Mutating a nanobody against ParE

The starting design is a nanobody that lies across the helices of ParE, a plasmid stabilization system protein from Anaeroplasma. Its framework and CDR3 cover a hydrophobic patch, while CDR2 reaches an adjoining strand. All structures and binding changes here are computed predictions, not experimental observations.

Target sequence: MHYKIEYSSIAENSLNEIYDYISNVLLGPRAAQIITLGIMSTINSLSELPKRNKLCDEIFLKNKNIRSTHFKNFKILYYIDDNSSTITIVNIFYSKRNINIVII

Starting nanobody: QVQLQESGGGLVQAGDSLRLSCAASGRTSSINLMGWFRQAPGKEREFVAASGGGIMDTDSVKGRFTISRNNAKNTVYLQMNSLKPEDTAVYYCVAVTVRPGSYDYDDNVIIYWGQGTQVTVSS

Co-folded model of the target and the binder:
């Protein structure tokens, strides 16, 4: 099954914030490009087998059928709507932070 | 190895349209994502749009630029409408592979860049 991928406005904003922070504060624009492209490419890989990743362990995420994957130290949260064959990217964040404070 | 060739850049007036193309050659079966970045004079290279299993684009071009992809030809297009002087930049094609099954923080992201095509929008 081939799923369509849609980014939530929260996920779009998170990706832009990650790019800006890495580019301007941390490692510079080359690293920001690598991280951003890697995150988007990992997300694209979900279109084929989106259920290969498990539901999140956190009860408030599991109750909303939120799954996770990652690229490097960045966690990607998403859910699957089988009726519309659509994956929605809910949020993207740095996974070495406290994951229990994730806004969805 | 993947090679990218952009075309379609040029000098246009504000309000005009241009269509950029980027053709990939070489080991193209591993391409997961294709997209566009741009670099204005004196600025860092910035993301414009990408197409793979979905579409992501930056707010500054949303509604004016449309990315599309022909997977059979390994070609990505950027239709740029309602061009503004602030869109003046070198536009770079990008192609990316991500290897499934890497369990580490993946060091195997391979990013391929084109040579760039100049877009100049005069007022």
């Amino acid at each position: 099954m081939h799923y369509k991928i849609e980014y939530s406005s929260i996920a779009e904003n998170s990706l832009n914030e990650i790019y800006d922070y890495i580019s301007n504060v941390l490692l510079g624009p080359r690293a920001a490009q690598i991280i951003t492209l890697g995150i988007m490419s990992t997300i694209n890989s979900l279109s084929e087998l989106p259920k290969r990743n498990k539901l999140c362990d956190e009860i408030f995420l599991k109750n909303k059928n939120i799954r996770s994957t990652h690229f490097k130290n960045f966690k990607i949260l998403y859910y699957i709507d089988d009726n519309s064959s659509t994956i929605t990217i809910v949020n993207i964040f740095y996974s070495k932070r406290n994951i229990n404070i994730v806004i969805i | 190895q993947v090679q990218l060739q952009e075309s379609g850049g040029g000098l246009v007036q504000a309000g005009d349209s241009l269509r950029l193309s980027c053709a990939a050659s070489g080991r193209t079966s591993s391409i997961n994502l294709m997209g566009w970045f741009r670099q204005a004079p004196g600025k860092e290279r910035e993301f414009v749009a990408a197409s793979g299993g979905g579409i992501m684009d930056t707010d500054s071009v949303k509604g004016r630029f449309t990315i599309s992809r022909n997977n059979a030809k390994n070609t990505v297009y950027l239709q740029m409408n309602s061009l503004k002087p602030e869109d003046t930049a070198v536009y770079y094609c990008v192609a990316v592979t991500v290897r499934p099954g890497s369990y580490d923080y993946d060091d195997n992201v391979i990013i391929y860049w084109g040579q760039g095509t100049q877009v100049t929008v005069s007022s």

Numbering runs sequentially along each chain, rather than by an antibody scheme. The nanobody's F37, V94, V96, I111 and W113 gather around target L37, and its L33, F47, A50 and M56 around target M40. At the edges, its K62 and D107 form salt bridges with target E12 and K72, respectively. Each mutant is made from the best design so far and compared with it.

With D59L, the overall complex is predicted to be more tightly bound. This CDR2 aspartate sits near target E12, whereas leucine brushes target N13 and N16. Such light contact suggests that the gain comes mainly from removing repulsion between negative charges. D59L is carried forward.

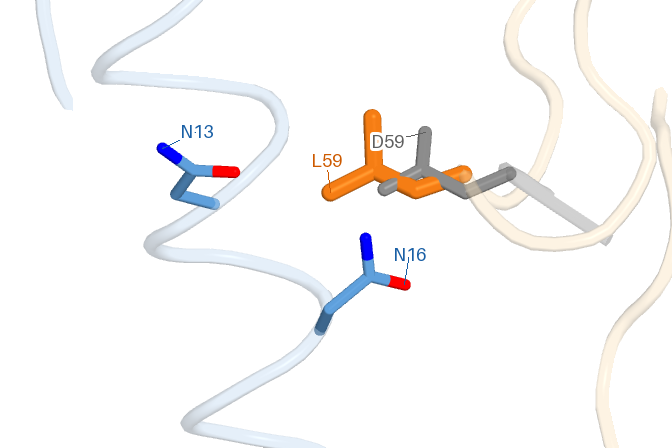
D59L near target N13 and N16, with the old side chain gray, the new one orange and target residues blue. Dashes in these pictures mark polar contacts in a single prediction; the text counts only contacts that most of the models share.

Our calculations indicate that D57E is neutral toward complex formation. This CDR2 aspartate also lies near target E12. The longer glutamate keeps the charge and finds no lasting contact, so the mutation is not kept.

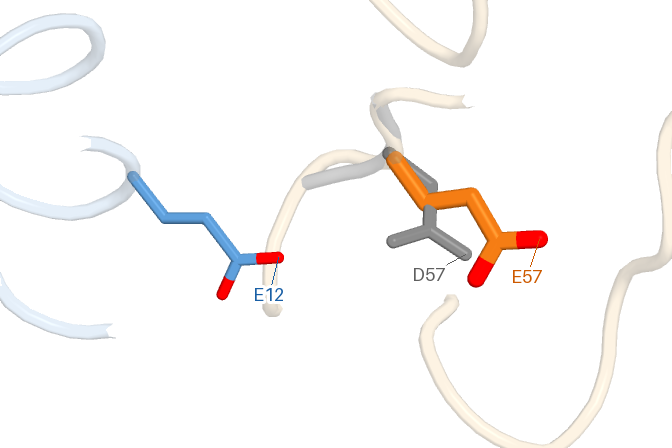
D57E with target E12.

Owing to D106E, the modelled complex weakens. In CDR3, D106 rests against target K72 and makes two hydrogen bonds with it. Glutamate loses the one made by its own backbone, although nanobody Y105 gains a bond to target S45. The extra methylene may disturb the loop's fit, and D106 stays.

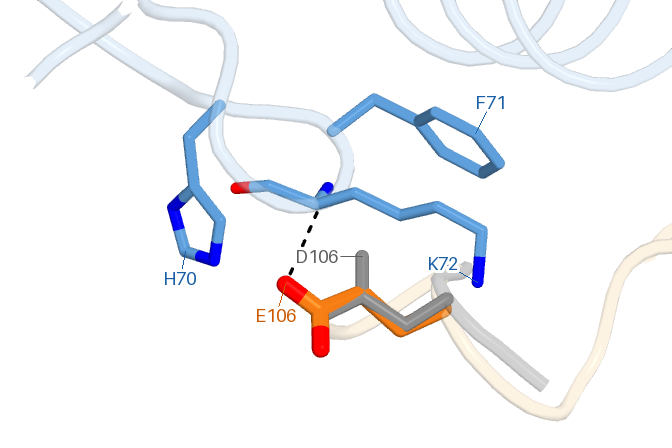
D106E with target H70, F71 and K72.

Put simply, L59K is expected to leave the binder sticking just as before. Lysine replaces leucine's light contacts with a hydrogen bond to target N13. That such different side chains perform alike supports the idea that losing the negative charge is what matters. Leucine remains.

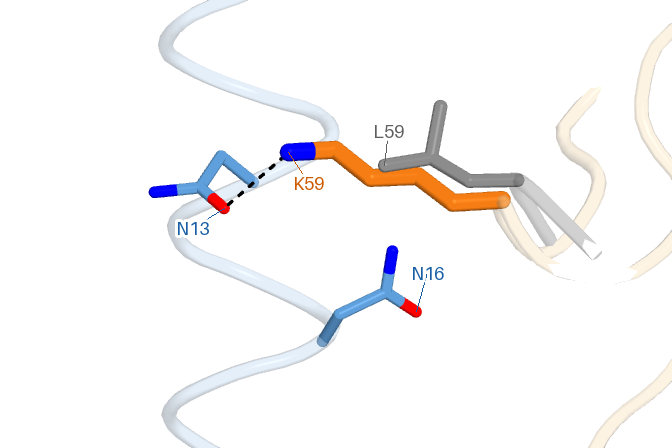
L59K with target N13 and N16.

With G52H, the complex seems more loosely bound in the model. Glycine and histidine both only graze target N44 from CDR2. Elsewhere, nanobody N32 gains a backbone hydrogen bond to N44, while F37 loses contact with target Y19. The ring may shift the binder's seating, though the contacts give no clear cause. G52 stays.

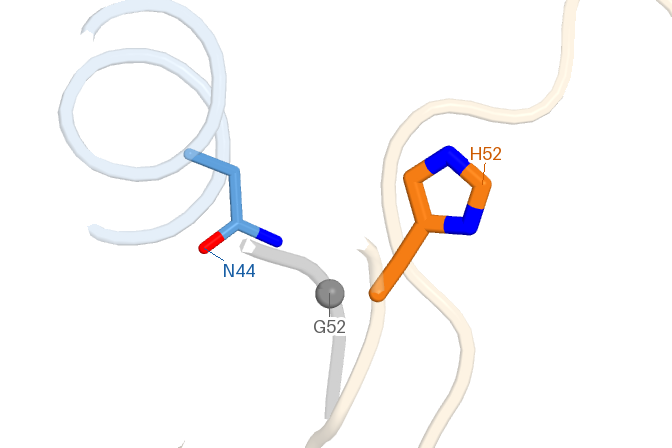
G52H with target N44.

Our calculations indicate that M56L/Y103S disfavors complex formation. In CDR2, M56 nestles among target Y7, E12, L15 and M40, and the shorter, branched leucine misses L15. In CDR3, serine gives up tyrosine's contact with target R52. Either loss could be responsible, and neither mutation is kept.

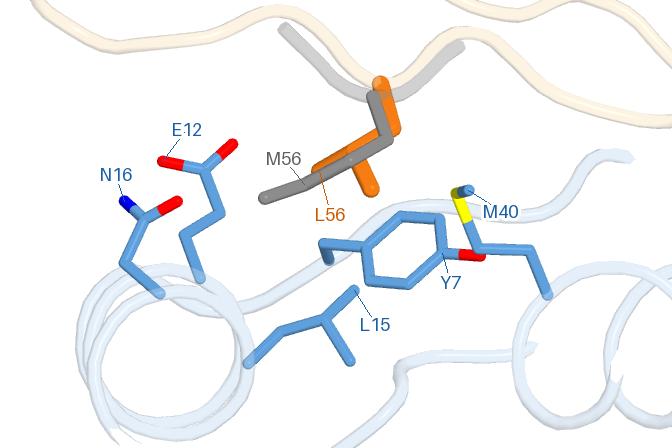
M56L with target Y7, E12, L15, N16 and M40.

Owing to G53Y, the predicted complex strengthens. This CDR2 glycine already hydrogen bonds through its backbone to target I5 and N44. Tyrosine keeps both bonds, lies against target H2 and S47, and adds a hydrogen bond to H2. Nanobody N32 also gains a backbone bond to N44. A side chain here apparently fills unused space, and G53Y joins D59L.

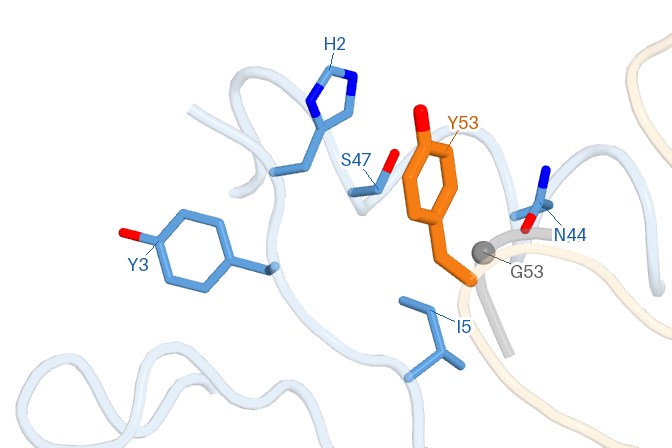
G53Y with target H2, Y3, I5, N44 and S47.

Put simply, D57M leaves predicted binding as it was. Methionine removes the negative charge near target E12 but makes no stable contact. Relieving that repulsion alone seems insufficient at this position, and the best design so far is unchanged.

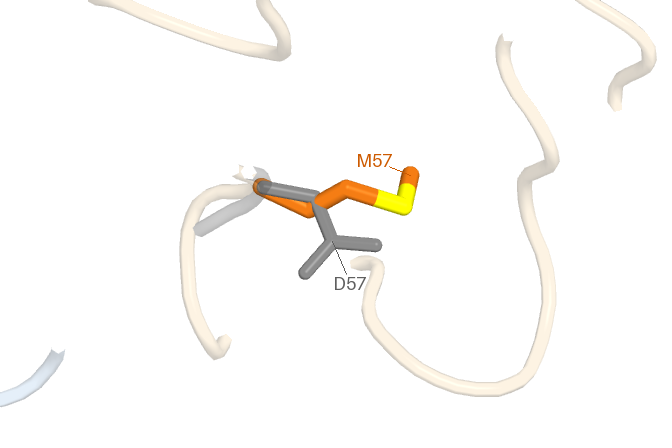
D57M, with no target residue close enough to be drawn.

With T58R, the modelled complex seems just as tightly bound. This CDR2 threonine skims target N16, whereas arginine reaches target D20 to form a salt bridge. Nanobody D57 is no longer close to target E12, and V109 meets target F71. Exposed charge pairs often barely repay the cost of shedding water, which may explain the tie. The mutant is set aside.

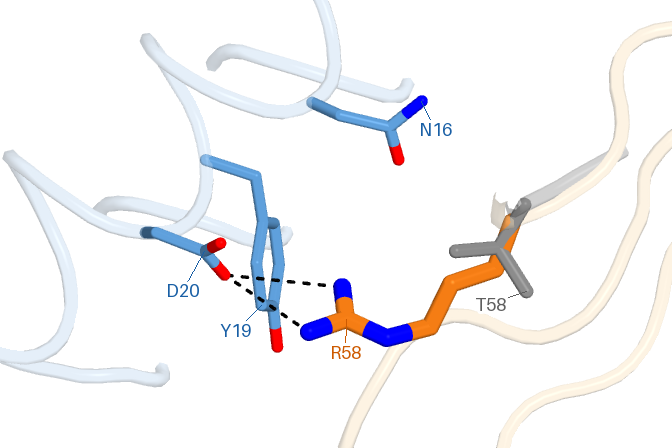
T58R with target N16, Y19 and D20.

Our calculations indicate that Y103R disfavors complex formation. The CDR3 tyrosine lies against target S45 and R52 and hydrogen bonds to target E48. Arginine loses these contacts and brings a positive charge close to R52. Both effects probably hurt, so Y103 stays.

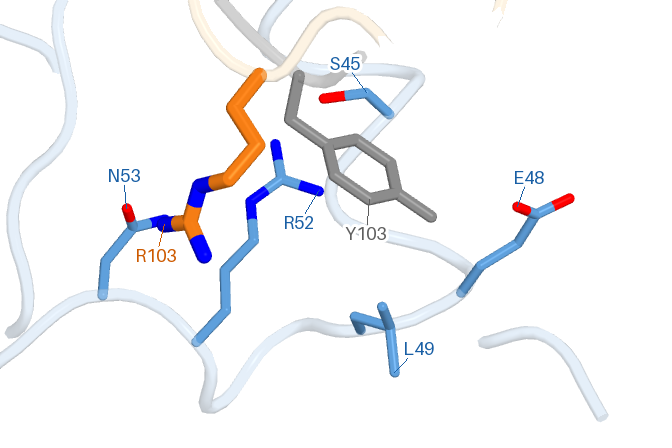
Y103R with target S45, E48, L49, R52 and N53.

Owing to D57M/T58R, the complex is predicted to strengthen, although each mutation alone is neutral. M57 sheds the charge near target E12 and lightly touches E12 and N16. R58 only grazes target N16 and D20, without the earlier salt bridge. New contacts appear elsewhere: nanobody F47, Y53 and L59 meet target Y19, I5 and N13, respectively. The pair may help the surrounding surface settle, and both mutations are carried forward.

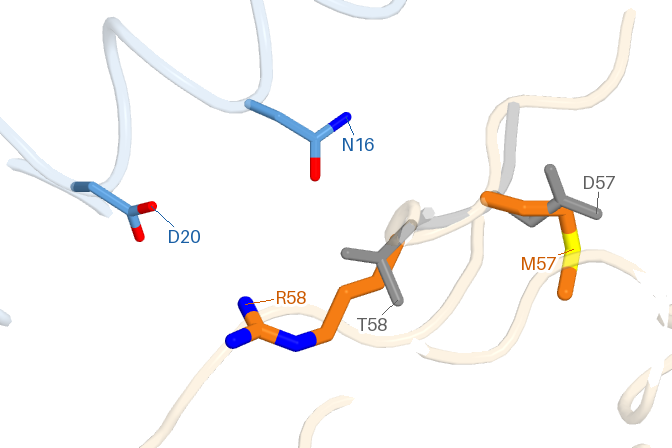
D57M/T58R with target N16 and D20.

Put simply, G54R is predicted to make the binder stick far less tightly. This CDR2 glycine sits lightly against target I5 and N44, while arginine finds no lasting partner. Neighboring Y53 loses its backbone hydrogen bonds to both residues, and nanobody F47 loses target Y19, with only modest new contacts in return. Glycine's small size or backbone freedom probably lets this loop fit, and it stays.

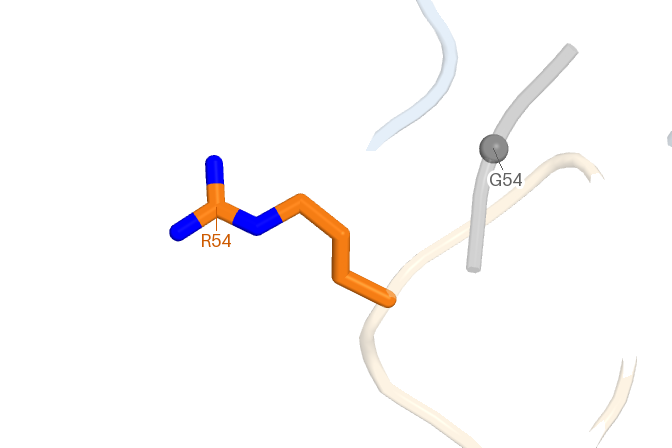
G54R, with the earlier binder laid onto the new pose and no target residue close enough to be drawn.

With Y53N, the complex seems just as tightly bound in the model. Asparagine keeps the hydrogen bonds to target H2, I5 and N44, and adds bonds to target S47 and the N44 backbone. Polar contacts appear able to stand in for the ring, but with no clear gain, Y53 remains.

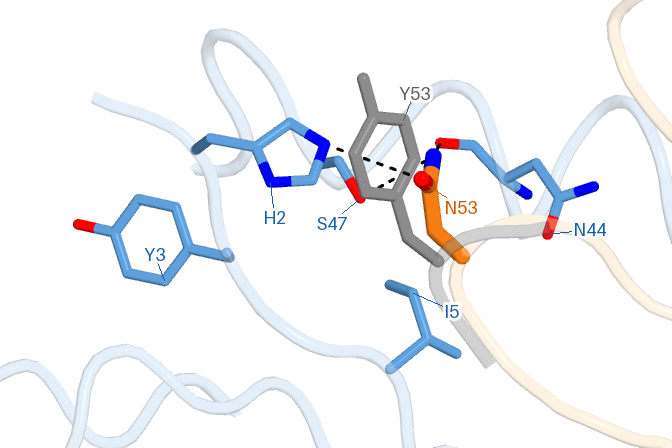
Y53N with target H2, Y3, I5, N44 and S47.

Our calculations indicate that N32Q is neutral toward complex formation. In CDR1, the longer amide trades a hydrogen bond to target S41 for one to target N44, keeping its backbone bond to N44. Nanobody L33 gains contact with both, while V94 loses target L37. These exchanges seem to cancel, and N32 stays.

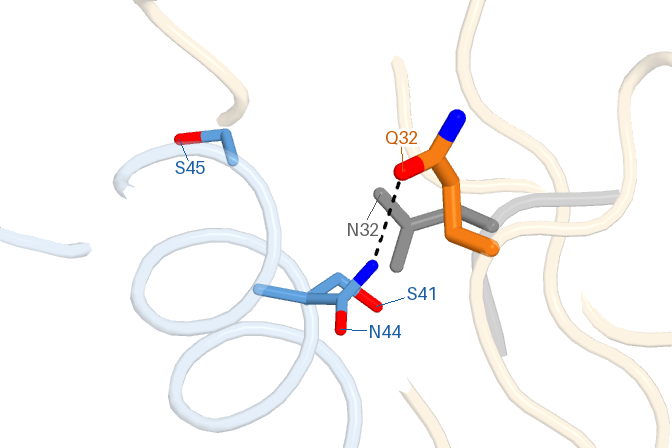
N32Q with target S41, N44 and S45.

Owing to I55K, the modelled complex neither strengthens nor weakens. Both side chains merely brush target Y7 from CDR2, and nanobody N32 gains a bond to the backbone of target S41. Position 55 seems too peripheral for the charge to matter, and isoleucine is retained.

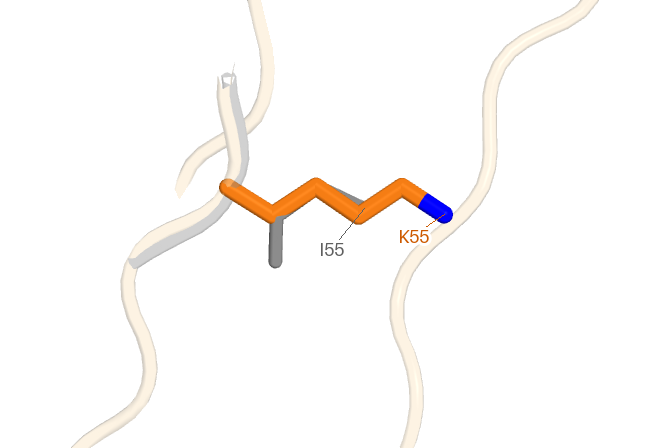
I55K, with no target residue close enough to be drawn.

Put simply, M57N is expected to make the binder stick just as before. Methionine's light contacts with target E12 and N16 give way to a backbone hydrogen bond to N16. The framework gains backbone bonds to target Y19 and Q33, but its F37 loses Y19. A hydrophobic side chain therefore seems unnecessary here, though M57 stays.

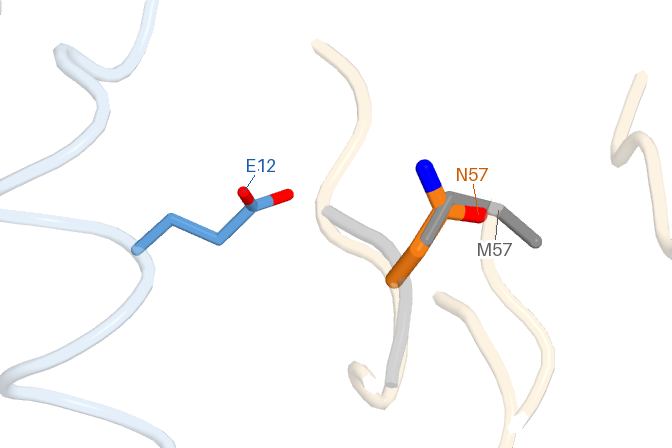
M57N with target E12.

With Y53S/D106N, the predicted complex seems just as tightly bound. In CDR2, serine loses target H2 and the backbone bond to target I5, but hydrogen bonds to target N44 and S47. In CDR3, asparagine preserves aspartate's contacts with target K72. This hints that length matters more than charge at position 106, though the two mutations could offset each other. Neither is kept.

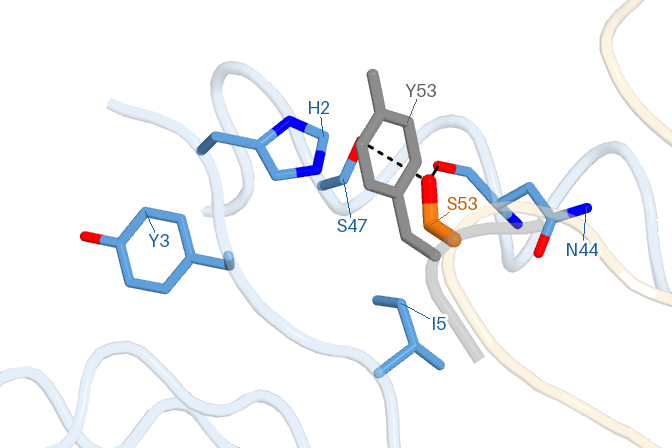
Y53S with target H2, Y3, I5, N44 and S47.

The best design overall carries G53Y/D57M/T58R/D59L, all in CDR2. It is predicted to bind far better than the start, with a confidently modelled interface.

Final nanobody: QVQLQESGGGLVQAGDSLRLSCAASGRTSSINLMGWFRQAPGKEREFVAASGYGIMMRLSVKGRFTISRNNAKNTVYLQMNSLKPEDTAVYYCVAVTVRPGSYDYDDNVIIYWGQGTQVTVSS

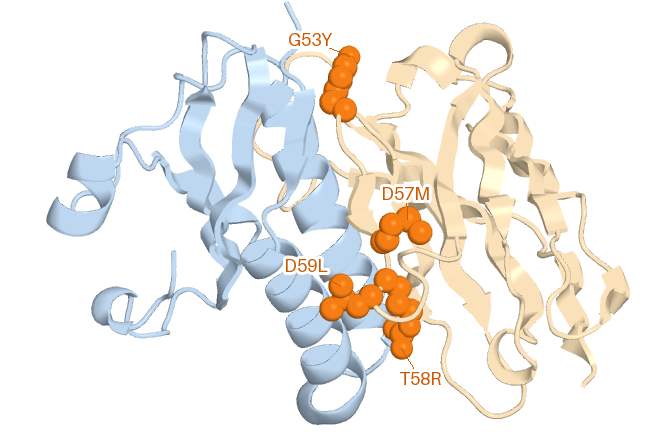
The final complex, with the target pale blue, the binder pale orange and the side chains that differ from the start as orange spheres.

The predictions favor a binder that covers target I34, L37 and M40 with hydrophobic side chains, here L33, F37, F47, M56, V94, V96 and I111, though only M56 among them is probed. In CDR2, they favor tyrosine or a small hydrogen-bonding residue at 53, facing target I5, N44 and S47, flanked by glycines at 52 and 54. Beside target E12, N16 and D20, they favor leucine or lysine at 59 and an uncharged residue at 57 together with arginine at 58. In CDR3, they favor tyrosine at 103 against target S45 and R52, and an aspartate-sized residue at 106 against target K72. They disfavor bulk at 52 and especially 54, negative charge at 59, positive charge at 103 and a longer side chain at 106.